Biochemist: Which surface of the target does this binder cover? The target is a DUF222 domain-containing protein from Actinomycetes, possibly just one domain of it, and the design is a 77-residue minibinder.

Target: MMASVEGLEIYLNDHLAGAITGTELAGKIKTEYSDTSFGPFLAELAGDIDQDKTSLEELMERLGIAQSPTKLATSWIAEKASRLKLSETMSGGREMKRLMEFEMLSLGIEGKASLWRALIAASDSHPALATTDLARLEKRAESQRAGLEEHRIQVAKVALSR

Starting binder: SEEEERAGIKALLNEMVAELARVAAEAEAKNWGRKRVLRPVLAVFRKFNRRAQKFVLEELKRDFREVVREFEEELRR

Structural biologist: The binder's three helices cover a mostly helical stretch of the target, from about T70 to M90, where hydrophobic W76, I77 and L84 lie among basic K80, R83 and K85. All structures here are predicted, and every change in binding is computed from them rather than measured. Each mutant is compared with the parent, the best design so far.

Biochemist: Would a mutant with L to Y at position 38 and E to D at position 59 outcompete the parent?

Structural biologist: No, it is predicted to lose. In helix 2, tyrosine keeps leucine's contact with target W76 and adds A73 and I77. In helix 3, aspartate still meets target M90. Binder A24 loses target T74, but neither mutation can be blamed separately.

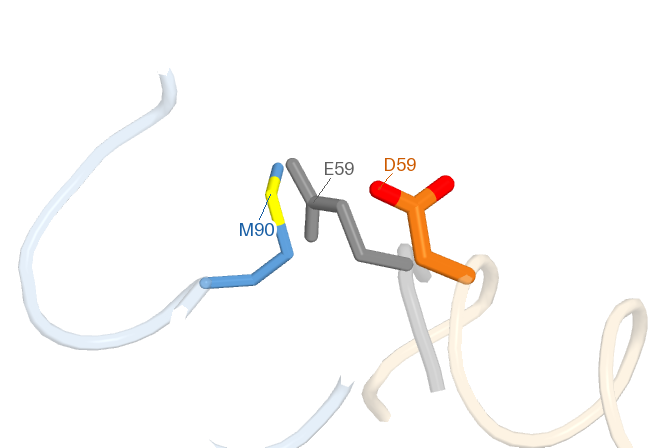
E to D at position 59 beside target M90, with the old side chain gray, the new one orange and the target's residues blue. These views use one predicted model apiece and draw its polar contacts as dashes; the discussion ignores those that don't recur across predictions.

Biochemist: True or false: V to E at position 37 with D to P at position 63 would impair recognition.

Structural biologist: True in the model, which finds no reliable placement. Valine rests on target A73 in the parent, while aspartate hydrogen-bonds to target S87 and pairs with K97. Burying a charge or putting proline in helix 3 could each be costly.

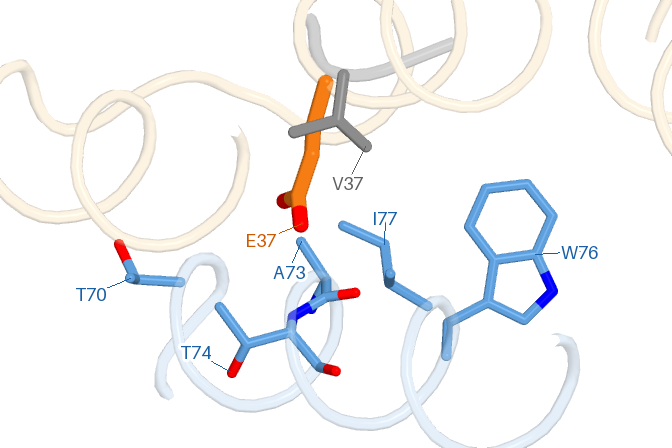
V to E at position 37, overlaid on the parent's pose, with target T70, A73, T74, W76 and I77.

Biochemist: Sum up the effect of D to I at position 63.

Structural biologist: Reduced predicted binding, with an uncertain pose. Isoleucine cannot reproduce the polar bonds to target S87 and K97, which suggests they matter in this parent.

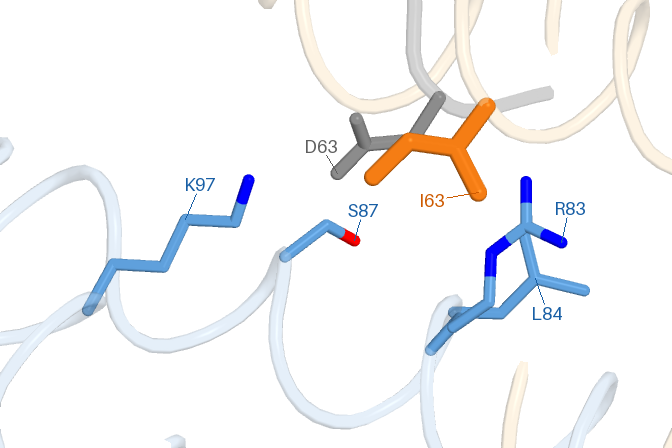
D to I at position 63, with target R83, L84, S87 and K97.

Biochemist: What does M to Y at position 16 do to binding?

Structural biologist: It is expected to become far weaker. This helix 1 methionine lies against target A81 and L84, where a rigid ring may not fit, though the mutant has no dependable pose to show that.

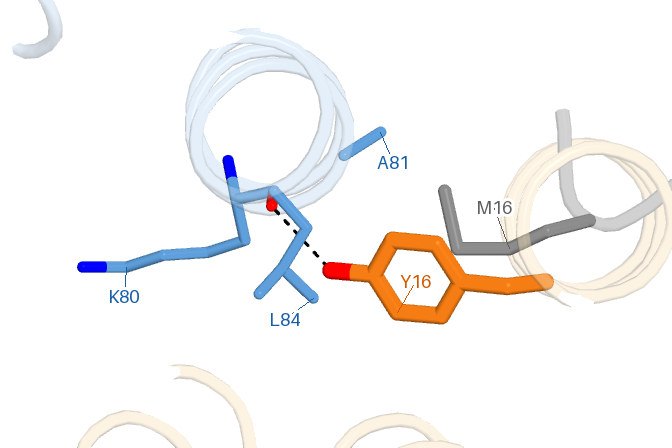
M to Y at position 16, with target K80, A81 and L84.

Biochemist: Predict target engagement for E to N at position 59.

Structural biologist: Weaker engagement is expected. Glutamate reaches target M90, whereas the shorter, neutral asparagine only grazes S87. Binder E28 gains a hydrogen bond to target T74, but binder F45 and L60 lose target K80 and S87, respectively.

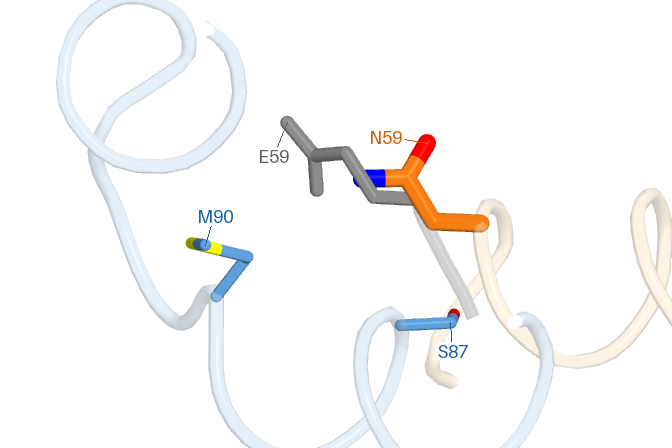
E to N at position 59, with target S87 and M90.

Biochemist: Does V to L at position 67 make the binder stickier?

Structural biologist: No, it is modelled as less sticky. Leucine keeps target L84 and adds K80, but binder V17 loses target K85, and binder L60 loses target S87. Extra bulk on helix 3 may shift the fit.

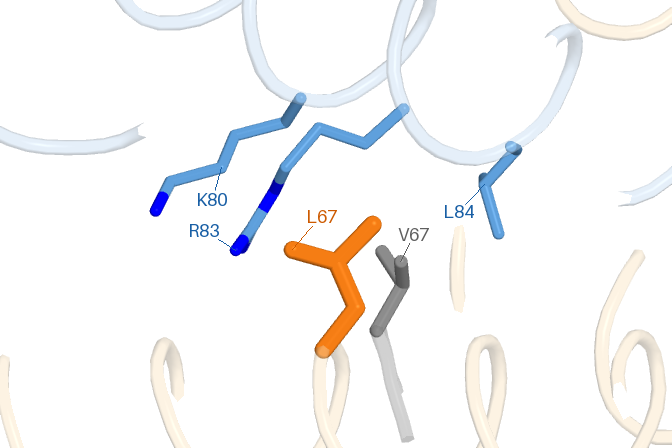
V to L at position 67, with target K80, R83 and L84.

Biochemist: Would the mutant with L to T at position 60 beat the parent?

Structural biologist: No, the prediction favors the parent. Leucine leans on target S87, while threonine scarcely reaches T89. Binder L38 gains target I77, but binder N14 and V17 lose target K85, and binder F45 loses target K80, suggesting wider loosening.

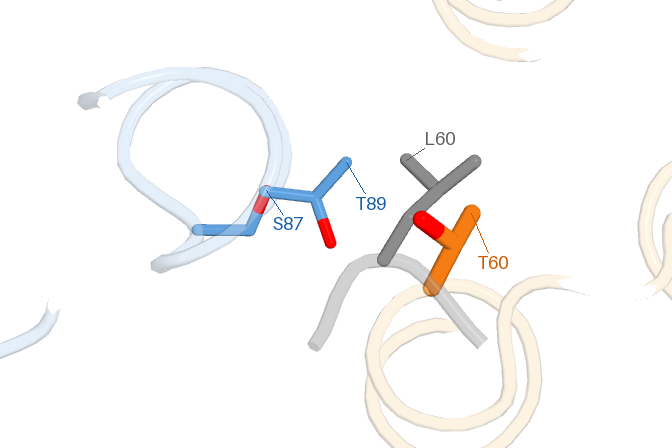
L to T at position 60, with target S87 and T89.

Biochemist: True or false: E to Q at position 59 with E to V at position 70 would impair recognition.

Structural biologist: True, the predicted loss is large, and no clear pose emerges. In the parent, E59 touches target M90, and E70 forms salt bridges with target K28, K80 and R83. Leaving that basic cluster unpartnered is a plausible cost, although both mutations remove a charge.

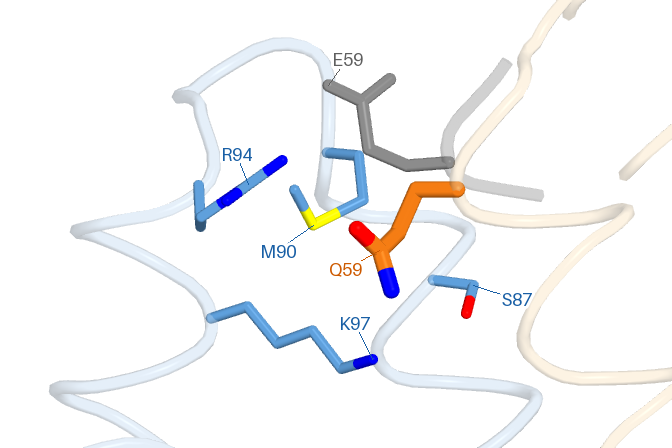
E to Q at position 59, with target S87, M90, R94 and K97.

Biochemist: Summarise the consequence of E to L at position 59.

Structural biologist: Greatly reduced computed binding. Leucine might seem a natural partner for target M90, yet the mutant cannot be placed reliably. Together with the asparagine result, this suggests glutamate's charge matters.

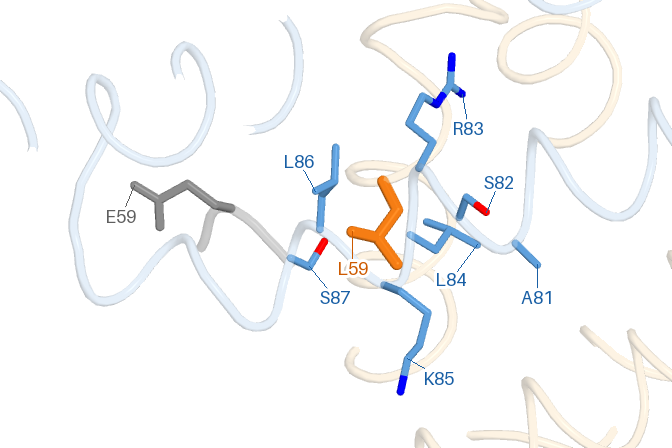
E to L at position 59, overlaid on the parent's pose, with target A81 through S87.

Biochemist: What follows from V to R at position 41 with L to N at position 60?

Structural biologist: Much weaker predicted binding, with the geometry unresolved. In the parent, valine meets target I77 and leucine meets target S87. A long, charged arginine probably suits that isoleucine poorly, and asparagine may give up leucine's packing.

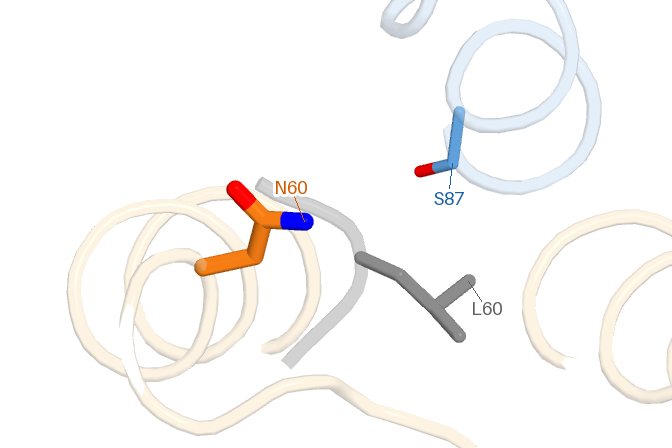
L to N at position 60, overlaid on the parent's pose, with target S87.

Biochemist: What is the forecast for engagement with F to V at position 71?

Structural biologist: Far stronger engagement is predicted, and this mutant becomes the parent. Phenylalanine in helix 3 touches target W76 and K80, while valine keeps W76. Binder L38 and F45 now reach target I77, though binder L20 loses it. Removing the ring may let helix 2 settle against the target.

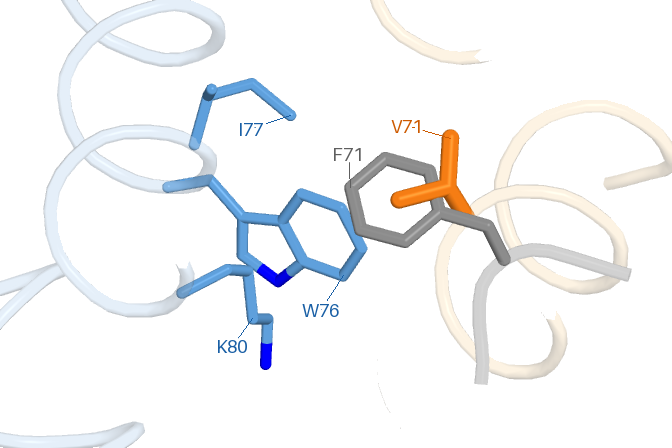
F to V at position 71, with target W76, I77 and K80.

Biochemist: Is the binder stickier with V to A at position 41 and L to N at position 57?

Structural biologist: Yes, stickier in the model, so both mutations join the parent. Alanine retains target I77, and loop residue 57 trades packing against target M90 for a hydrogen bond to T89. Binder E59 moves from target M90 to S87 and the E88 backbone, and binder L20 regains target I77. Binder L13 and N14 lose target E88 and K85, respectively. Either mutation could supply the gain.

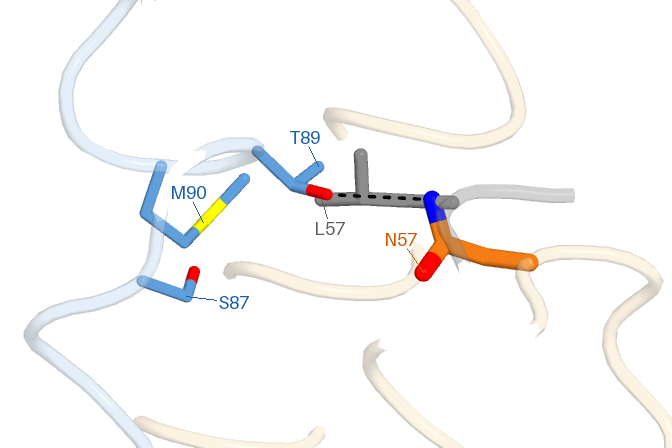
L to N at position 57, with target S87, T89 and M90.

Biochemist: Would a mutant with W to H at position 32 outcompete this parent?

Structural biologist: No, it is expected to lose. This loop residue keeps its backbone hydrogen bond to target T70, so the local contact offers no explanation. Farther away, binder E59 and D63 pair with target K97, while binder N57 loses target T89 and binder E59 loses target S87 and the E88 backbone.

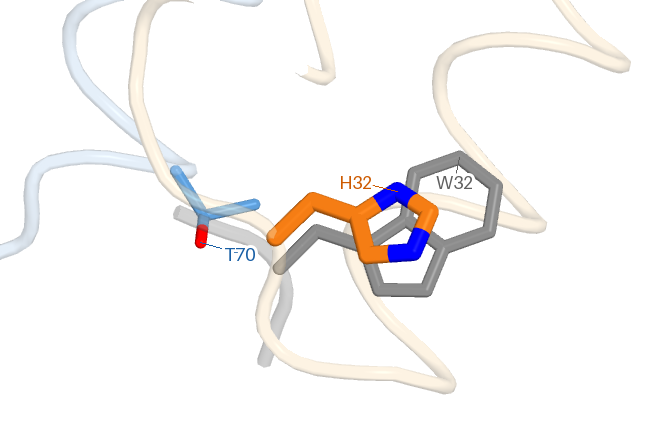
W to H at position 32, with target T70.

Biochemist: True or false: A to G at position 41 with N to D at position 57 would impair recognition.

Structural biologist: False, predicted recognition holds about steady, and the parent stays. Glycine only brushes target I77, while aspartate preserves the bond to T89. Binder E59 exchanges its bonds to target T89 for a salt bridge with K97, perhaps an even trade.

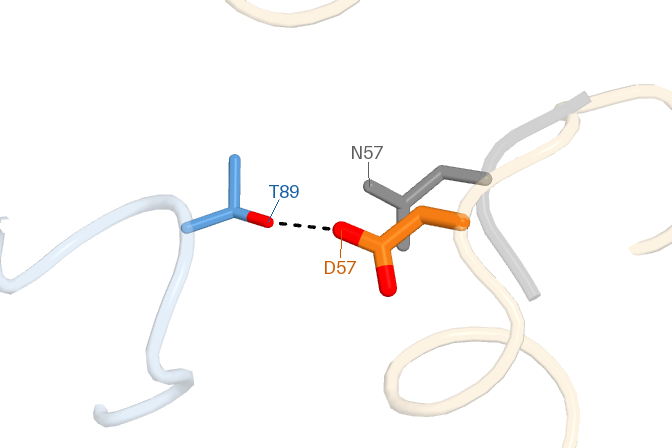
N to D at position 57, with target T89.

Biochemist: How would you summarise I to Y at position 9?

Structural biologist: Essentially unaltered computed binding, so the mutation is not kept. Both side chains reach target M90 from helix 1. Binder F45 loses target K80 and L84 without an evident net cost.

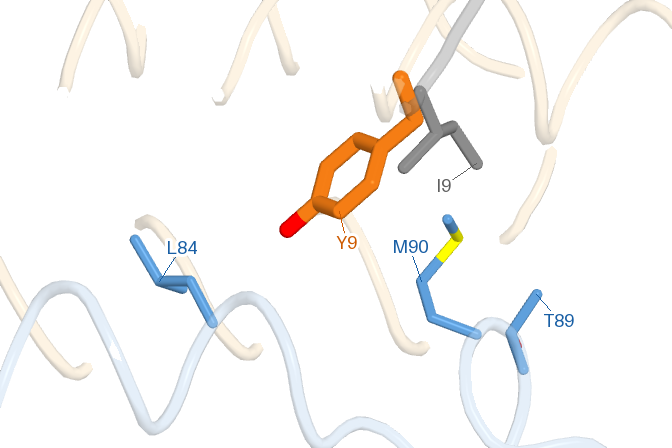
I to Y at position 9, with target L84, T89 and M90.

Biochemist: What consequence does F to N at position 64 have?

Structural biologist: Binding is predicted to weaken. Both residues touch target L84, but a small amide probably covers leucine less well than a ring does. New contacts from binder F48 to target L84 and binder E59 to target K97 apparently cannot compensate.

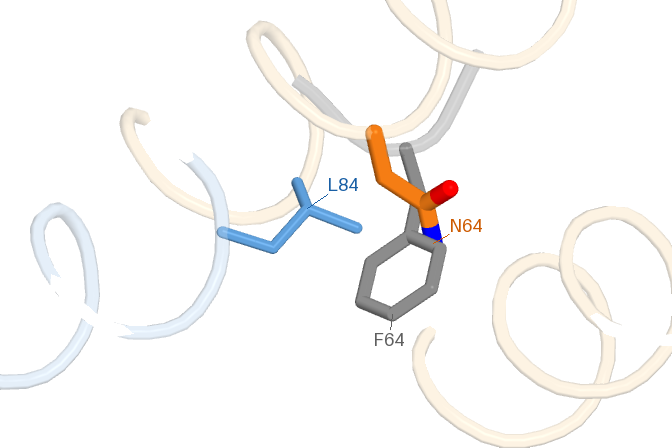
F to N at position 64, with target L84.

Biochemist: Predict engagement for E to R at position 59 with V to E at position 71.

Structural biologist: Much weaker, by the model. Arginine replaces glutamate's network across target S87, E88 and T89 with a bond to the M90 backbone. Glutamate at 71 packs against and hydrogen-bonds to target W76 but loses I77. Helix 1 gains target E88, yet binder L38 loses target W76 and I77, and binder N57 loses target T89. Both disturbed patches may contribute.

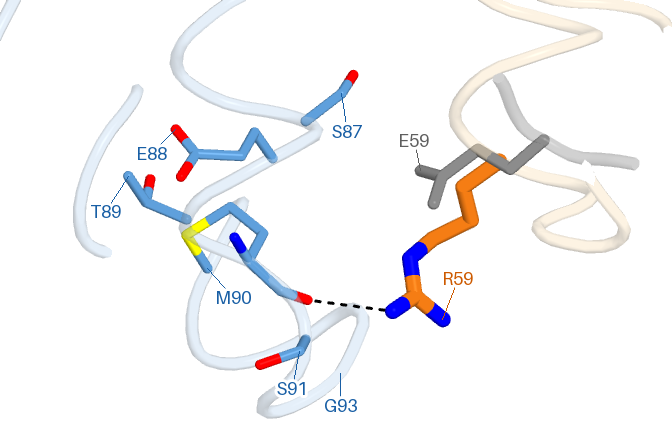
E to R at position 59, with target S87, E88, T89 and M90.

Biochemist: Which design comes out best overall?

Structural biologist: The one carrying V to A at position 41, L to N at position 57 and F to V at position 71. It is predicted to bind far better than the starting design, with a confidently modelled interface.

Final binder: SEEEERAGIKALLNEMVAELARVAAEAEAKNWGRKRVLRPALAVFRKFNRRAQKFVNEELKRDFREVVREVEEELRR

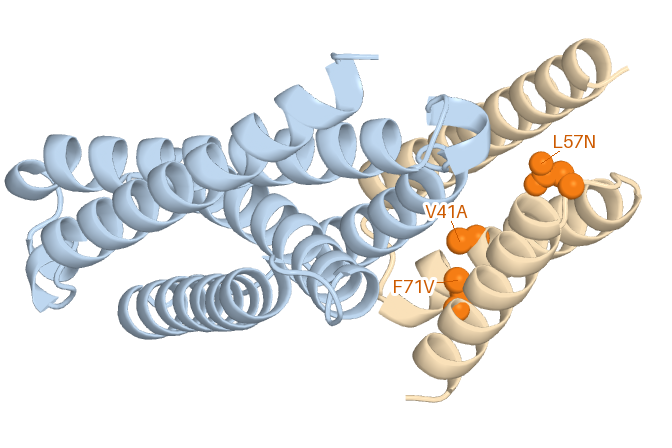
The final complex, with the target pale blue, the binder pale orange and the side chains that differ from the start as orange spheres.

Biochemist: So what does this target want from a binder?

Structural biologist: The predictions favor closely fitted hydrophobic side chains along the target helix. Binder L38, F45 and a compact V71 cover target W76 and I77, with valine at 71 the clearest single gain. Binder M16, F64 and V67 surround target L84. They also favor binder E70 facing target K80 and R83, and glutamate at 59 beside target S87 to T89. A small residue at 41 and a hydrogen-bonding one at 57 are supported only as a pair, while position 9 tolerates tyrosine.

They argue against extra bulk at 16 or 67, histidine at 32, asparagine at 64, replacing glutamate at 59 and, less certainly, charges at 37, 41 or 71. Mutating binder L60 or D63 is also disfavored in the starting design, although neither is among the final contacts, so a position's role can depend on its parent.